# Reading a nanobody interface one substitution at a time

The target is a CobQ/CobB/MinD/ParA nucleotide binding domain-containing protein from an unclassified member of the Betaproteobacteria. Proteins of this family typically bind and hydrolyse ATP.

Target sequence: MIVTLYSTKGGCGKTTLALCLAAYWSRRRSTVLVDADPQASLELCDKQVLPVPIVRDTSEDIGKTVARLAKDYERVVVDTAGFKRKKNLDALTQADFVLIPCKPSPFDVREAVAAVGLVREIAESKERRRRPIHHGIVLTMAQRTAITAQIRQDLIATEMPILSAQIGQRVAFVETPLAGLPEEDSVAFLEVRLLAKEIRRRANG

The binder is a nanobody, a single antibody domain that usually grips its target through three loops: CDR1, CDR2 and CDR3. Residues are numbered sequentially along each chain as shown.

Starting nanobody: QVQLQESGGGLVQPGGSLRLSCAASGTTRPLAVLGWYRQAPGKERELVASIFLGGPTEYAESVEGRFTISRDNVKNTLYLQMNSLKPEDTAMYYCRDIETKSWGQGTQVTVSS

A model of the two together, with the target as the first chain:
């Protein structure tokens, strides 16, 4: 299963979330994380607390790399660059599921809707042979506020593929590169697990 | 400061049903994530089901399709509807406020053939 994280805007927690998902799946599944973001700080990760293979590929051939890795790994997590480029299109074309992180703000919602539009456009391309690309928006850095609830309702009302899972604004996620996954009995860990299970369920359906 | 009290445990035959309740007190804020855990004799405590304030639920594979977690935010009460009970479901059942790491005292469920 190939899961590609994509956003058009930085600072939405995409790279941290890619790392959490890869680390979570690696506990029971052969898993690799593909670092396609030239500005990603994944090289700073402590391999003892995050023993996930990381393959750096910022080339125009990333689609071939992802397809090759999918033959050897049960889970391939791809952390893309934050802008529209040919290599991002190739990574999206290979995806079984595209995860679109979105902070609960009007500007971030607009960018997430644009990202959904791009994924749907690629799904209609000759390269996908009009096969659907499963995709969803996950609210990140979410707080228990009326604004977050209103944004979720607005995305539902506009038929955007908003996931039921969401990722809170938590120190445990900031610490992940050096401290590893959140504690198994924490809210942060349960959020990651809920998200991982929802992605798998939607990618199969 | 959150206090949790379970009830609804008991003895039931295989294939039977029970509904567990957990009353939460000592807080005026809605609890973010609530869970039911169980501990069988000689085993570690395991998460059975969890529910987020926004509604998302998750179940252990061993209980999926048989158990239903729910919450009443007005009564500040967590529920576990347990159907098609099996001897393997025999355990002490605990509710937990996962954010504060607070535990209830537990309620015994015994499924006896």
């Amino acid at each position: 299963m190939i899961v590609t994280l994509y956003s058009t805007k930085g600072g939405c927690g995409k790279t941290t979330l890619a790392l959490c998902l890869a680390a979570y799946w690696s506990r029971r599944r052969s898993t690799v994380l593909v670092d396609a973001d030239p500005q990603a700080s994944l090289e700073l990760c402590d391999k003892q607390v995050l023993p996930v293979p990381i393959v750096r590929d910022t080339s125009e051939d990333i689609g071939k790399t992802v397809a090759r890795l999918a033959k050897d790994y049960e889970r391939v997590v791809v952390d893309t660059a934050g802008f529209k480029r040919k290599k991002n299109l190739d990574a999206l074309t290979q995806a079984d599921f595209v995860l679109i992180p979105c902070k609960p703000s009007p500007f971030d919602v607009r960018e997430a809707v644009a990202a959904v539009g791009l994924v749907r456009e690629i799904a209609e391309s000759k390269e996908r042979r009009r096969r659907p690309i499963h995709h969803g928006i996950v609210l990140t850095m979410a707080q228990r506020t009326a604004i977050t609830a209103q944004i979720r309702q607005d995305l539902i009302a506009t038929e955007m593929p908003i996931l039921s899972a969401q990722i809170g604004q938590r120190v445990a996620f900031v610490e992940t590169p050096l401290a590893g996954l959140p504690e198994e009995d924490s809210v942060a860990f349960l959020e990651v697990r809920l998200l991982a299970k929802e992605i798998r369920r939607r990618a199969n359906g | 400061q959150v206090q949790l009290q379970e009830s609804g445990g008991g003895l039931v035959q295989p294939g039977g049903s029970l509904r567990l309740s957990c009353a939460a007190s000592g807080t005026t804020r809605p609890l973010a994530v609530l869970g039911w855990y169980r501990q069988a004799p000689g085993k570690e405590r395991e998460l059975v089901a969890s529910i987020f304030l926004g509604g998302p639920t998750e179940y252990a594979e061993s209980v999926e399709g048989r158990f239903t977690i729910s919450r009443d935010n007005v009564k500040n009460t967590l529920y576990l509807q347990m159907n098609s009970l099996k001897p393997e479901d025999t355990a002490m059942y605990y509710c937990r406020d996962i954010e504060t790491k607070s535990w209830g005292q537990g309620t015994q469920v015994t499924v006896s053939s």

Every structure and every binding outcome below is computed; none has been measured at the bench. The starting design has no reliably modelled position on the target, so its contacts can't be listed. Each mutant is compared with the incumbent, the best design so far, and replaces it only if it is predicted to be better.

## R29L/F52R/Y59N

This mutant changes one CDR1 residue, R29, and two CDR2 residues, F52 and Y59. It comes out behind in the prediction, and the starting design stays the incumbent. The substitutions move a positive charge from position 29 to position 52 and remove two aromatic rings. Neither version is placed confidently, so no contact explains the result.

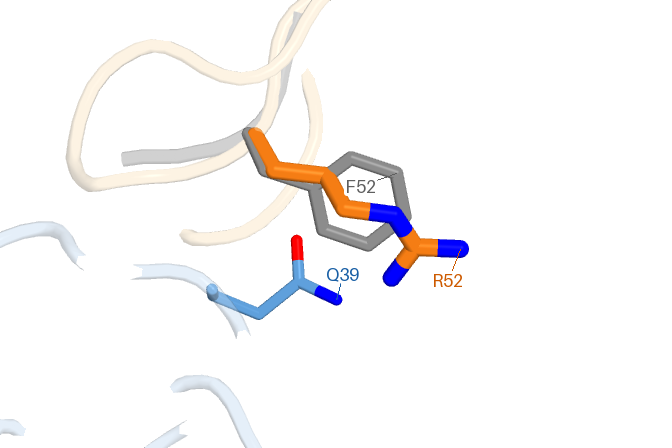
Close-up of F52R, with the old side chain in gray, the new one in orange and target residue Q39 in blue; the old binder is laid onto the new pose. These views use one predicted model apiece and draw its polar contacts as dashes; the text counts only contacts that most of the models share.

## L31N/E99I

L31 in CDR1 becomes polar, while E99 in CDR3 swaps its negative charge for a greasy side chain. Predicted affinity is lower, and the incumbent is unchanged. The binding position remains uncertain before and after, so the loss can't be assigned to either substitution.

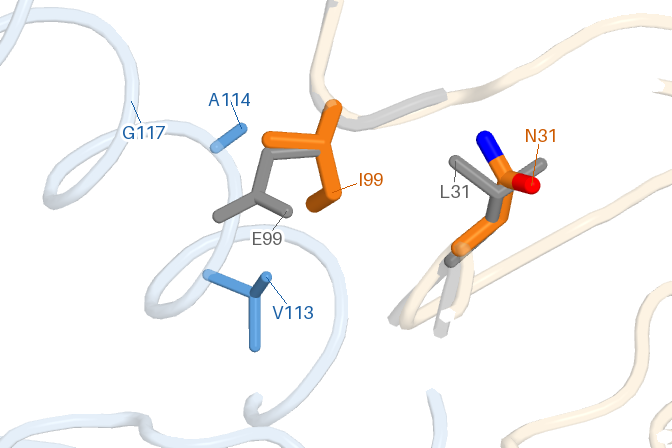
Close-up of L31N and E99I near target residues V113, A114 and G117, with the old binder laid onto the new pose.

## F52W/P56N/Y59W

All three substitutions are in CDR2: two enlarge an aromatic side chain, and the third trades rigid proline for polar asparagine. Together they are predicted to weaken binding, so the incumbent stays. Without a dependable pose, this says little about tryptophan at position 52 on its own.

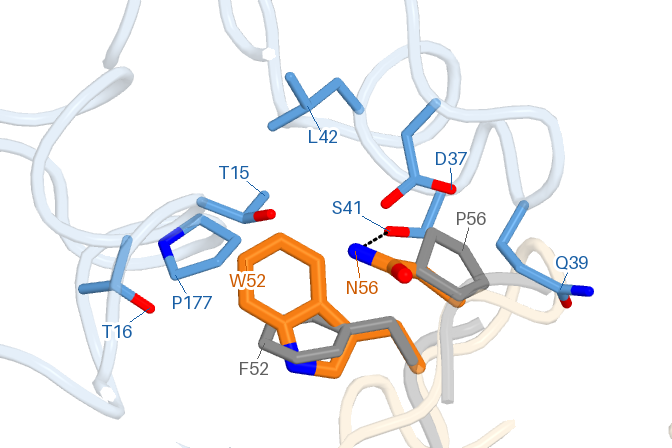
Close-up of F52W and P56N near target residues including T15, D37, Q39, L42 and P177, with the old binder laid onto the new pose.

## F52L/L53N

Here F52 loses its ring but stays hydrophobic, and neighbouring L53 becomes polar. The mutant falls behind in the prediction and is not carried forward. Either substitution could be responsible, and the models offer no trustworthy contacts to separate them.

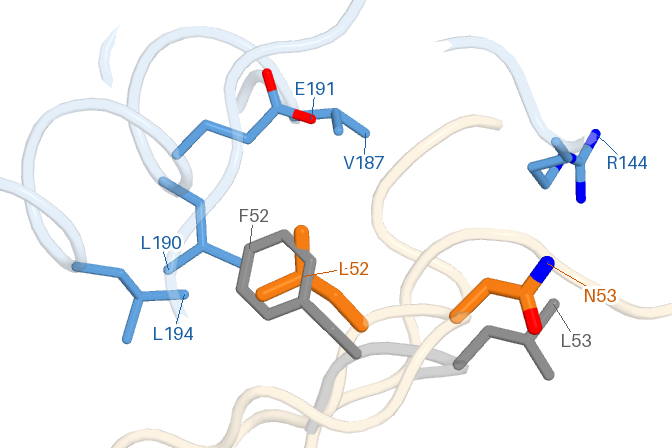
Close-up of F52L and L53N with target residues R144, V187, L190, E191 and L194.

## I98L

This single substitution in CDR3 keeps the side chain's size and greasiness but changes its branching. It is predicted to be harmful, and the incumbent holds. The cause is therefore position 98 itself, though how it acts is unclear while the pose is unsettled.

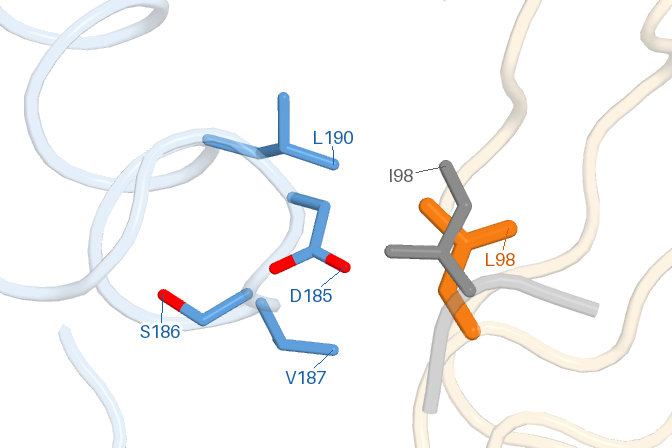
Close-up of I98L with target residues D185, S186, V187 and L190.

## E58D

In CDR2, E58 becomes aspartate: the same negative charge on a shorter side chain. Predicted affinity is far higher, and this mutant becomes the incumbent. The model now has a confident pose, in which D58 forms salt bridges with the target's R193 and K197 and packs against K197. Opposite charges suit this basic patch; the shorter reach may fit it better, since glutamate carries the same charge.

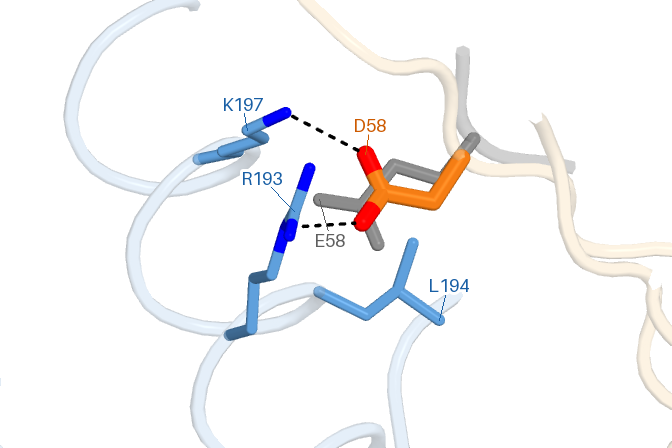
Close-up of E58D with target residues R193, L194 and K197.

## P56L

P56, also in CDR2, is replaced by the more flexible leucine. The mutant comes out far behind in the prediction, so E58D is kept without it. In the incumbent, P56 packs against the target's S164 and L194; with L56 the confident pose disappears. Leucine is hydrophobic too, so proline's compact, rigid shape may be what matters.

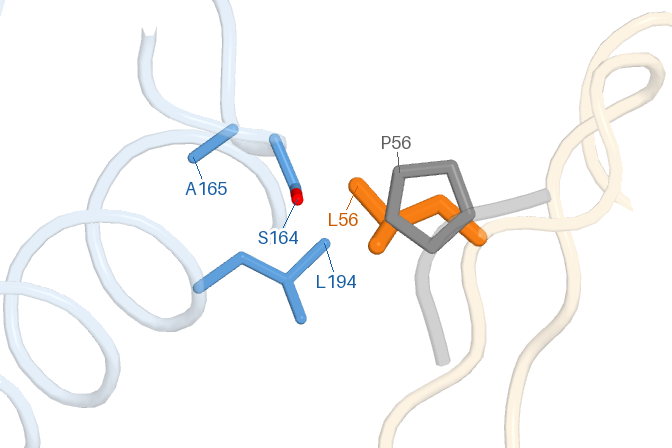
Close-up of P56L with target residues S164, A165 and L194.

## R29L

R29 in CDR1 gives up its positive charge for a hydrophobic side chain. The substitution is predicted to be harmless, with no real gain, and the incumbent stays. R29 sits near the target's R144, a pairing of like charges, whereas L29 makes no steady contact. Binder E99 also gains a salt bridge with target R170. Why these changes bring no benefit isn't clear from the contacts.

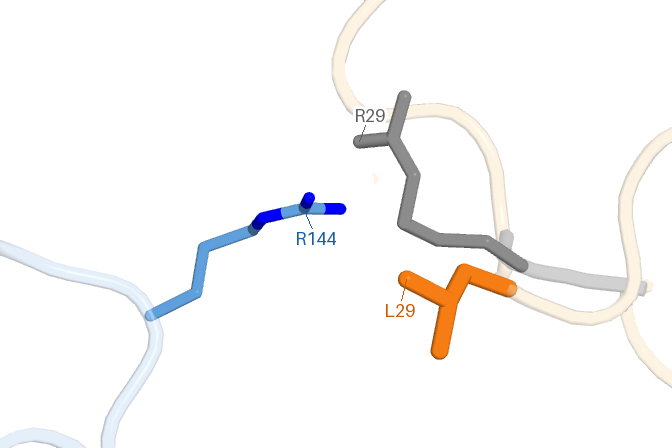
Close-up of R29L with target residue R144.

## L53F/I98F

Two hydrophobic residues, one in CDR2 and one in CDR3, become phenylalanine. The prediction puts this mutant level with the incumbent, which is retained. F53 packs on the target's R144, where L53 only grazed it, and F98 adds D185 to the existing contact with L190. The extra aromatic surface apparently buys little here.

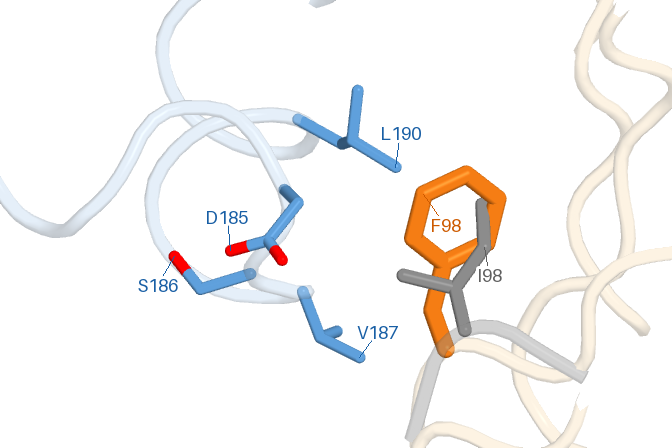
Close-up of I98F with target residues D185, S186, V187 and L190.

## L31E/F52E

Both L31 in CDR1 and F52 in CDR2 become negatively charged. Together they are predicted to weaken binding severely, and the incumbent remains. L31 has only slight contact with R144, but F52 packs across L190, E191 and L194 on the target. The mutant has no confident pose. A charge at position 52 is probably a poor match for those leucines, and it also faces the like-charged E191.

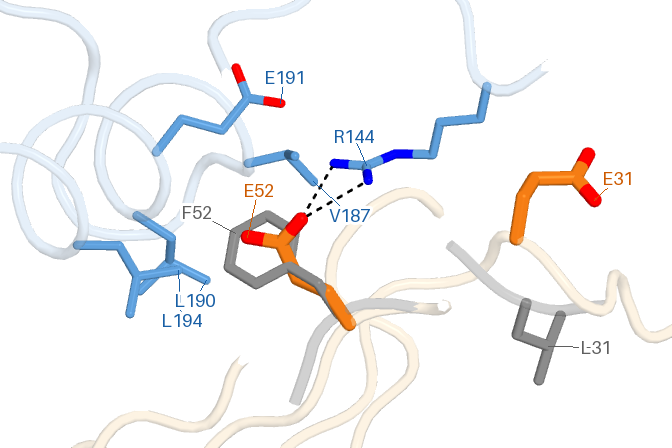
Close-up of L31E and F52E with target residues R144, V187, L190, E191 and L194.

## I98V/T100S

These CDR3 substitutions each trim a side chain slightly. The mutant comes out ahead in the prediction and becomes the incumbent. I98 packs on target L190; V98 keeps that contact and adds S186 and V187. The side chain of binder R96 also gains a hydrogen bond to the backbone of D185. Residue 100 has no steady contact either way. The smaller valine may let CDR3 settle closer, but the pair was not separated.

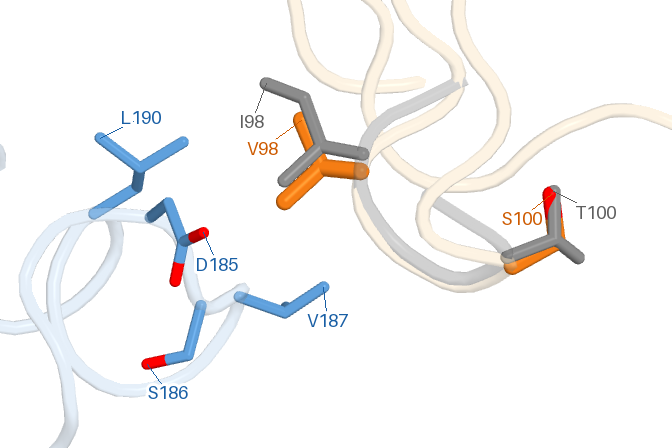
Close-up of I98V and T100S with target residues D185, S186, V187 and L190.

## A32L/P56L

A32 in CDR1 and P56 in CDR2 both become leucine. Predicted affinity is far lower, and the incumbent is unchanged. A32 packs on the target's R144 and P56 on S164 and L194, but neither set of contacts can be confirmed in the mutant. P56L alone did similar damage earlier, so it may well account for this loss; A32L remains untested by itself.

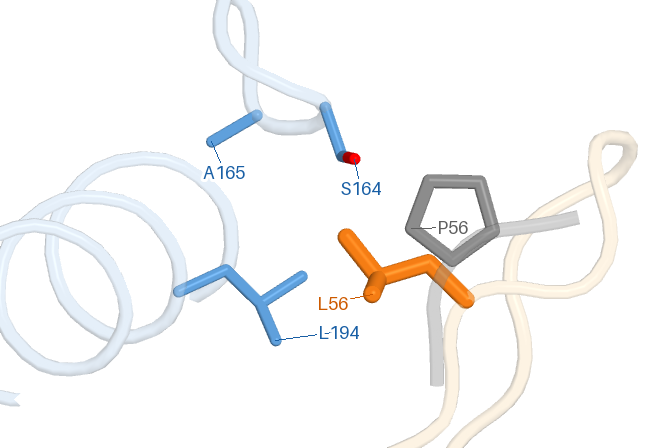
Close-up of P56L with target residues S164, A165 and L194.

## F52L

This time F52 alone becomes leucine. The substitution is predicted to be very harmful, and the incumbent stays. F52 packs on the target's L190, E191 and L194, and that confident placement is lost with leucine. Since leucine is still greasy, the aromatic ring's broad surface seems to be the valuable feature.

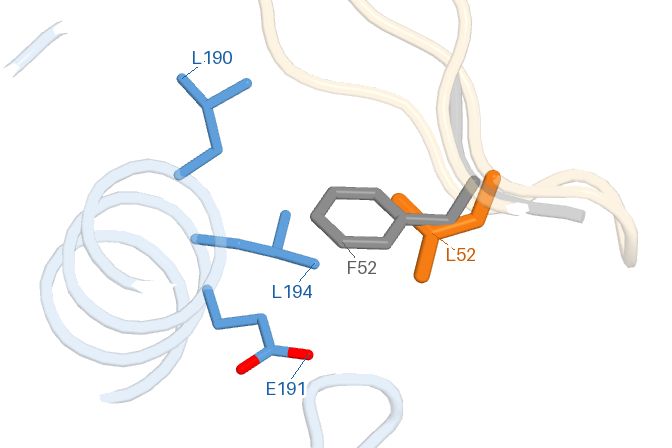
Close-up of F52L with target residues L190, E191 and L194, the mutant being laid onto the earlier design's pose.

## A32L/F52W/L53N

One CDR1 and two CDR2 residues change together. The mutant is predicted to strengthen binding and becomes the incumbent. W52 keeps F52's contacts with L190, E191 and L194 and adds V187. L32 still packs on R144, as A32 did, and residue 53 only brushes R144 in either form. The larger aromatic surface of tryptophan is a plausible contributor, though the three substitutions were not tested apart.

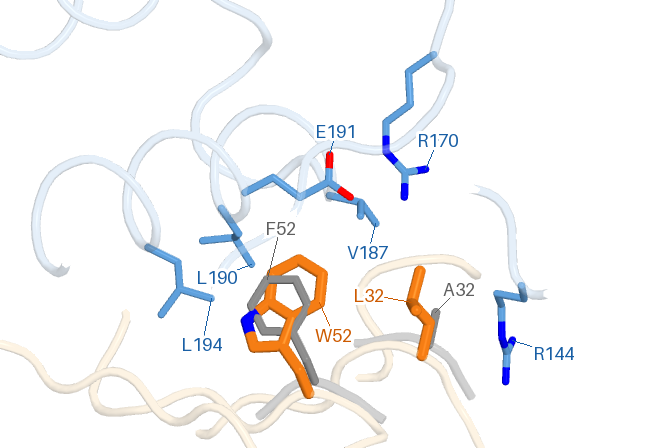
Close-up of A32L and F52W with target residues R144, R170, V187, L190, E191 and L194.

## P30I/L32A/V98I

Two CDR1 residues change, and V98 in CDR3 returns to isoleucine. This mutant falls far behind in the prediction and is dropped. The backbone of P30 had a hydrogen bond to target R144, which I30 lacks; A32 has a weaker hold on R144 than L32. I98 loses S186, and R96 no longer packs on D185. The smaller side chain at 32 probably covers less of R144, but the blame can't be divided.

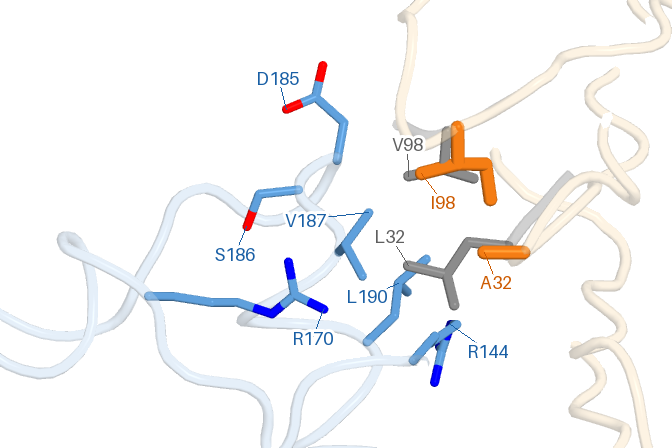
Close-up of L32A and V98I with target residues including R144, D185, S186, V187 and L190.

## S50V/V98N

S50 in CDR2 becomes hydrophobic, while V98 in CDR3 becomes polar. Predicted affinity is higher, and the pair is carried forward. V50 packs on the target's L190, where S50 had no steady contact. N98 gives up S186 and V187 but keeps L190, and its side chain gains a hydrogen bond to the backbone of D185. R96 loses its own hydrogen bond there, while Y37 now packs on D185. Each new side chain appears suited to its surroundings, one greasy and one polar.

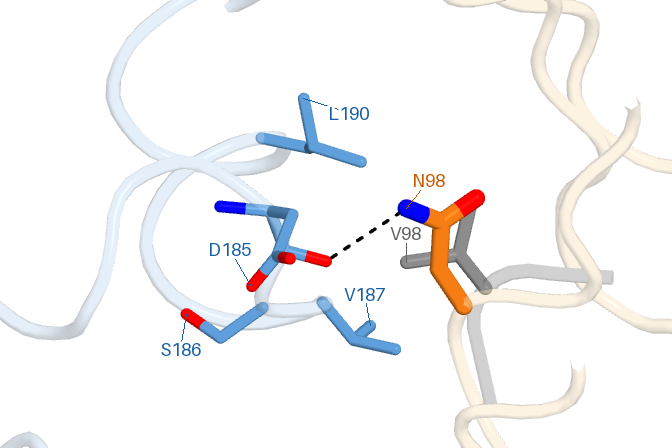
Close-up of V98N with target residues D185, S186, V187 and L190.

## P30H/N53K/Y59S

One CDR1 and two CDR2 residues change. The mutant is predicted to bind far more weakly, so the incumbent remains. H30 loses the backbone hydrogen bond to R144, and K53 has no steady contact. Y59 bonds to R193 and K197 through its backbone, and S59 does the same. E99 gains a salt bridge with R144, evidently without rescuing the mutant. Adding positive K53 near R144 may be unfavorable, but the three effects are entangled.

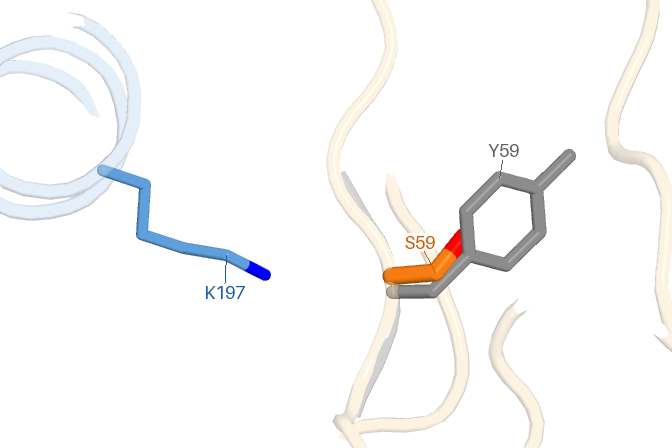
Close-up of Y59S with target residue K197.

## L32Y/Y59R/N98D

The substitutions fall in CDR1, CDR2 and CDR3 respectively. Together they come out far behind in the prediction, leaving the incumbent in place. Y32 packs on R144 and V187, and R59 keeps the backbone bonds to R193 and K197. D98, however, loses the hydrogen bond to D185, perhaps because two negative charges now meet. Contacts from P30, Y37 and V50 also vanish, despite new ones from R96 and E99.

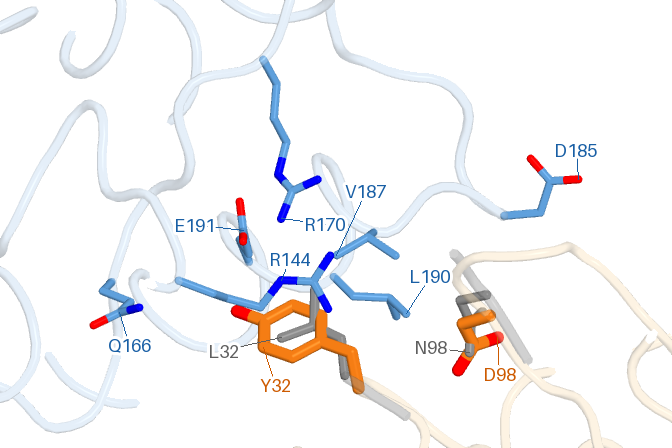
Close-up of L32Y and N98D with target residues including R144, R170, D185, V187 and L190.

## The final design

The overall best is the S50V/V98N mutant, which also carries E58D, T100S, A32L, F52W and L53N. It is predicted to be far better than the starting design, and its modelled pose is confident.

Final nanobody: QVQLQESGGGLVQPGGSLRLSCAASGTTRPLLVLGWYRQAPGKERELVAVIWNGGPTDYAESVEGRFTISRDNVKNTLYLQMNSLKPEDTAMYYCRDNESKSWGQGTQVTVSS

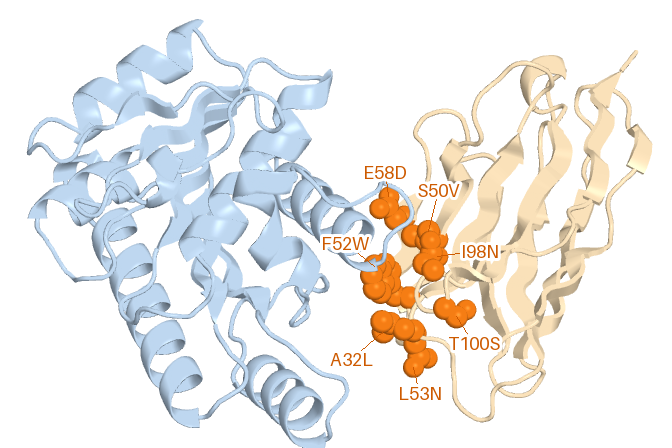
The whole final complex, with the target in pale blue, the binder in pale orange and the side chains that differ from the start as orange spheres.

## What this target wants from a binder

The predictions favor a binder that matches a mixed surface: a greasy strip formed by V187, L190 and L194, basic residues R193 and K197 beside it, and loop residues R144, S164 and D185 around it.

Position 58 has the clearest lesson: aspartate pairs with R193 and K197, and glutamate is no equal substitute. Position 52 needs a broad aromatic side chain. Leucine fails there alone, and charged residues fail in company; tryptophan features in a successful combination, but also in an early unsuccessful one. Position 56 favors proline, with leucine clearly harmful.

Position 98 is sensitive to shape and charge. Asparagine serves best in the final setting, bonding to D185's backbone while touching L190; aspartate there is a risk, though it was tested only in company. Valine at 50 adds likely useful greasy contact with L190.

Around R144, leucine at 32 and proline at 30 look worth keeping, with doubt because their replacements always came in groups. Y59 also merits caution: its backbone contacts survive substitution, yet every mutant that changed it lost ground. Finally, a new salt bridge from E99 is no guarantee of a better prediction; preserving the central contacts looks more important.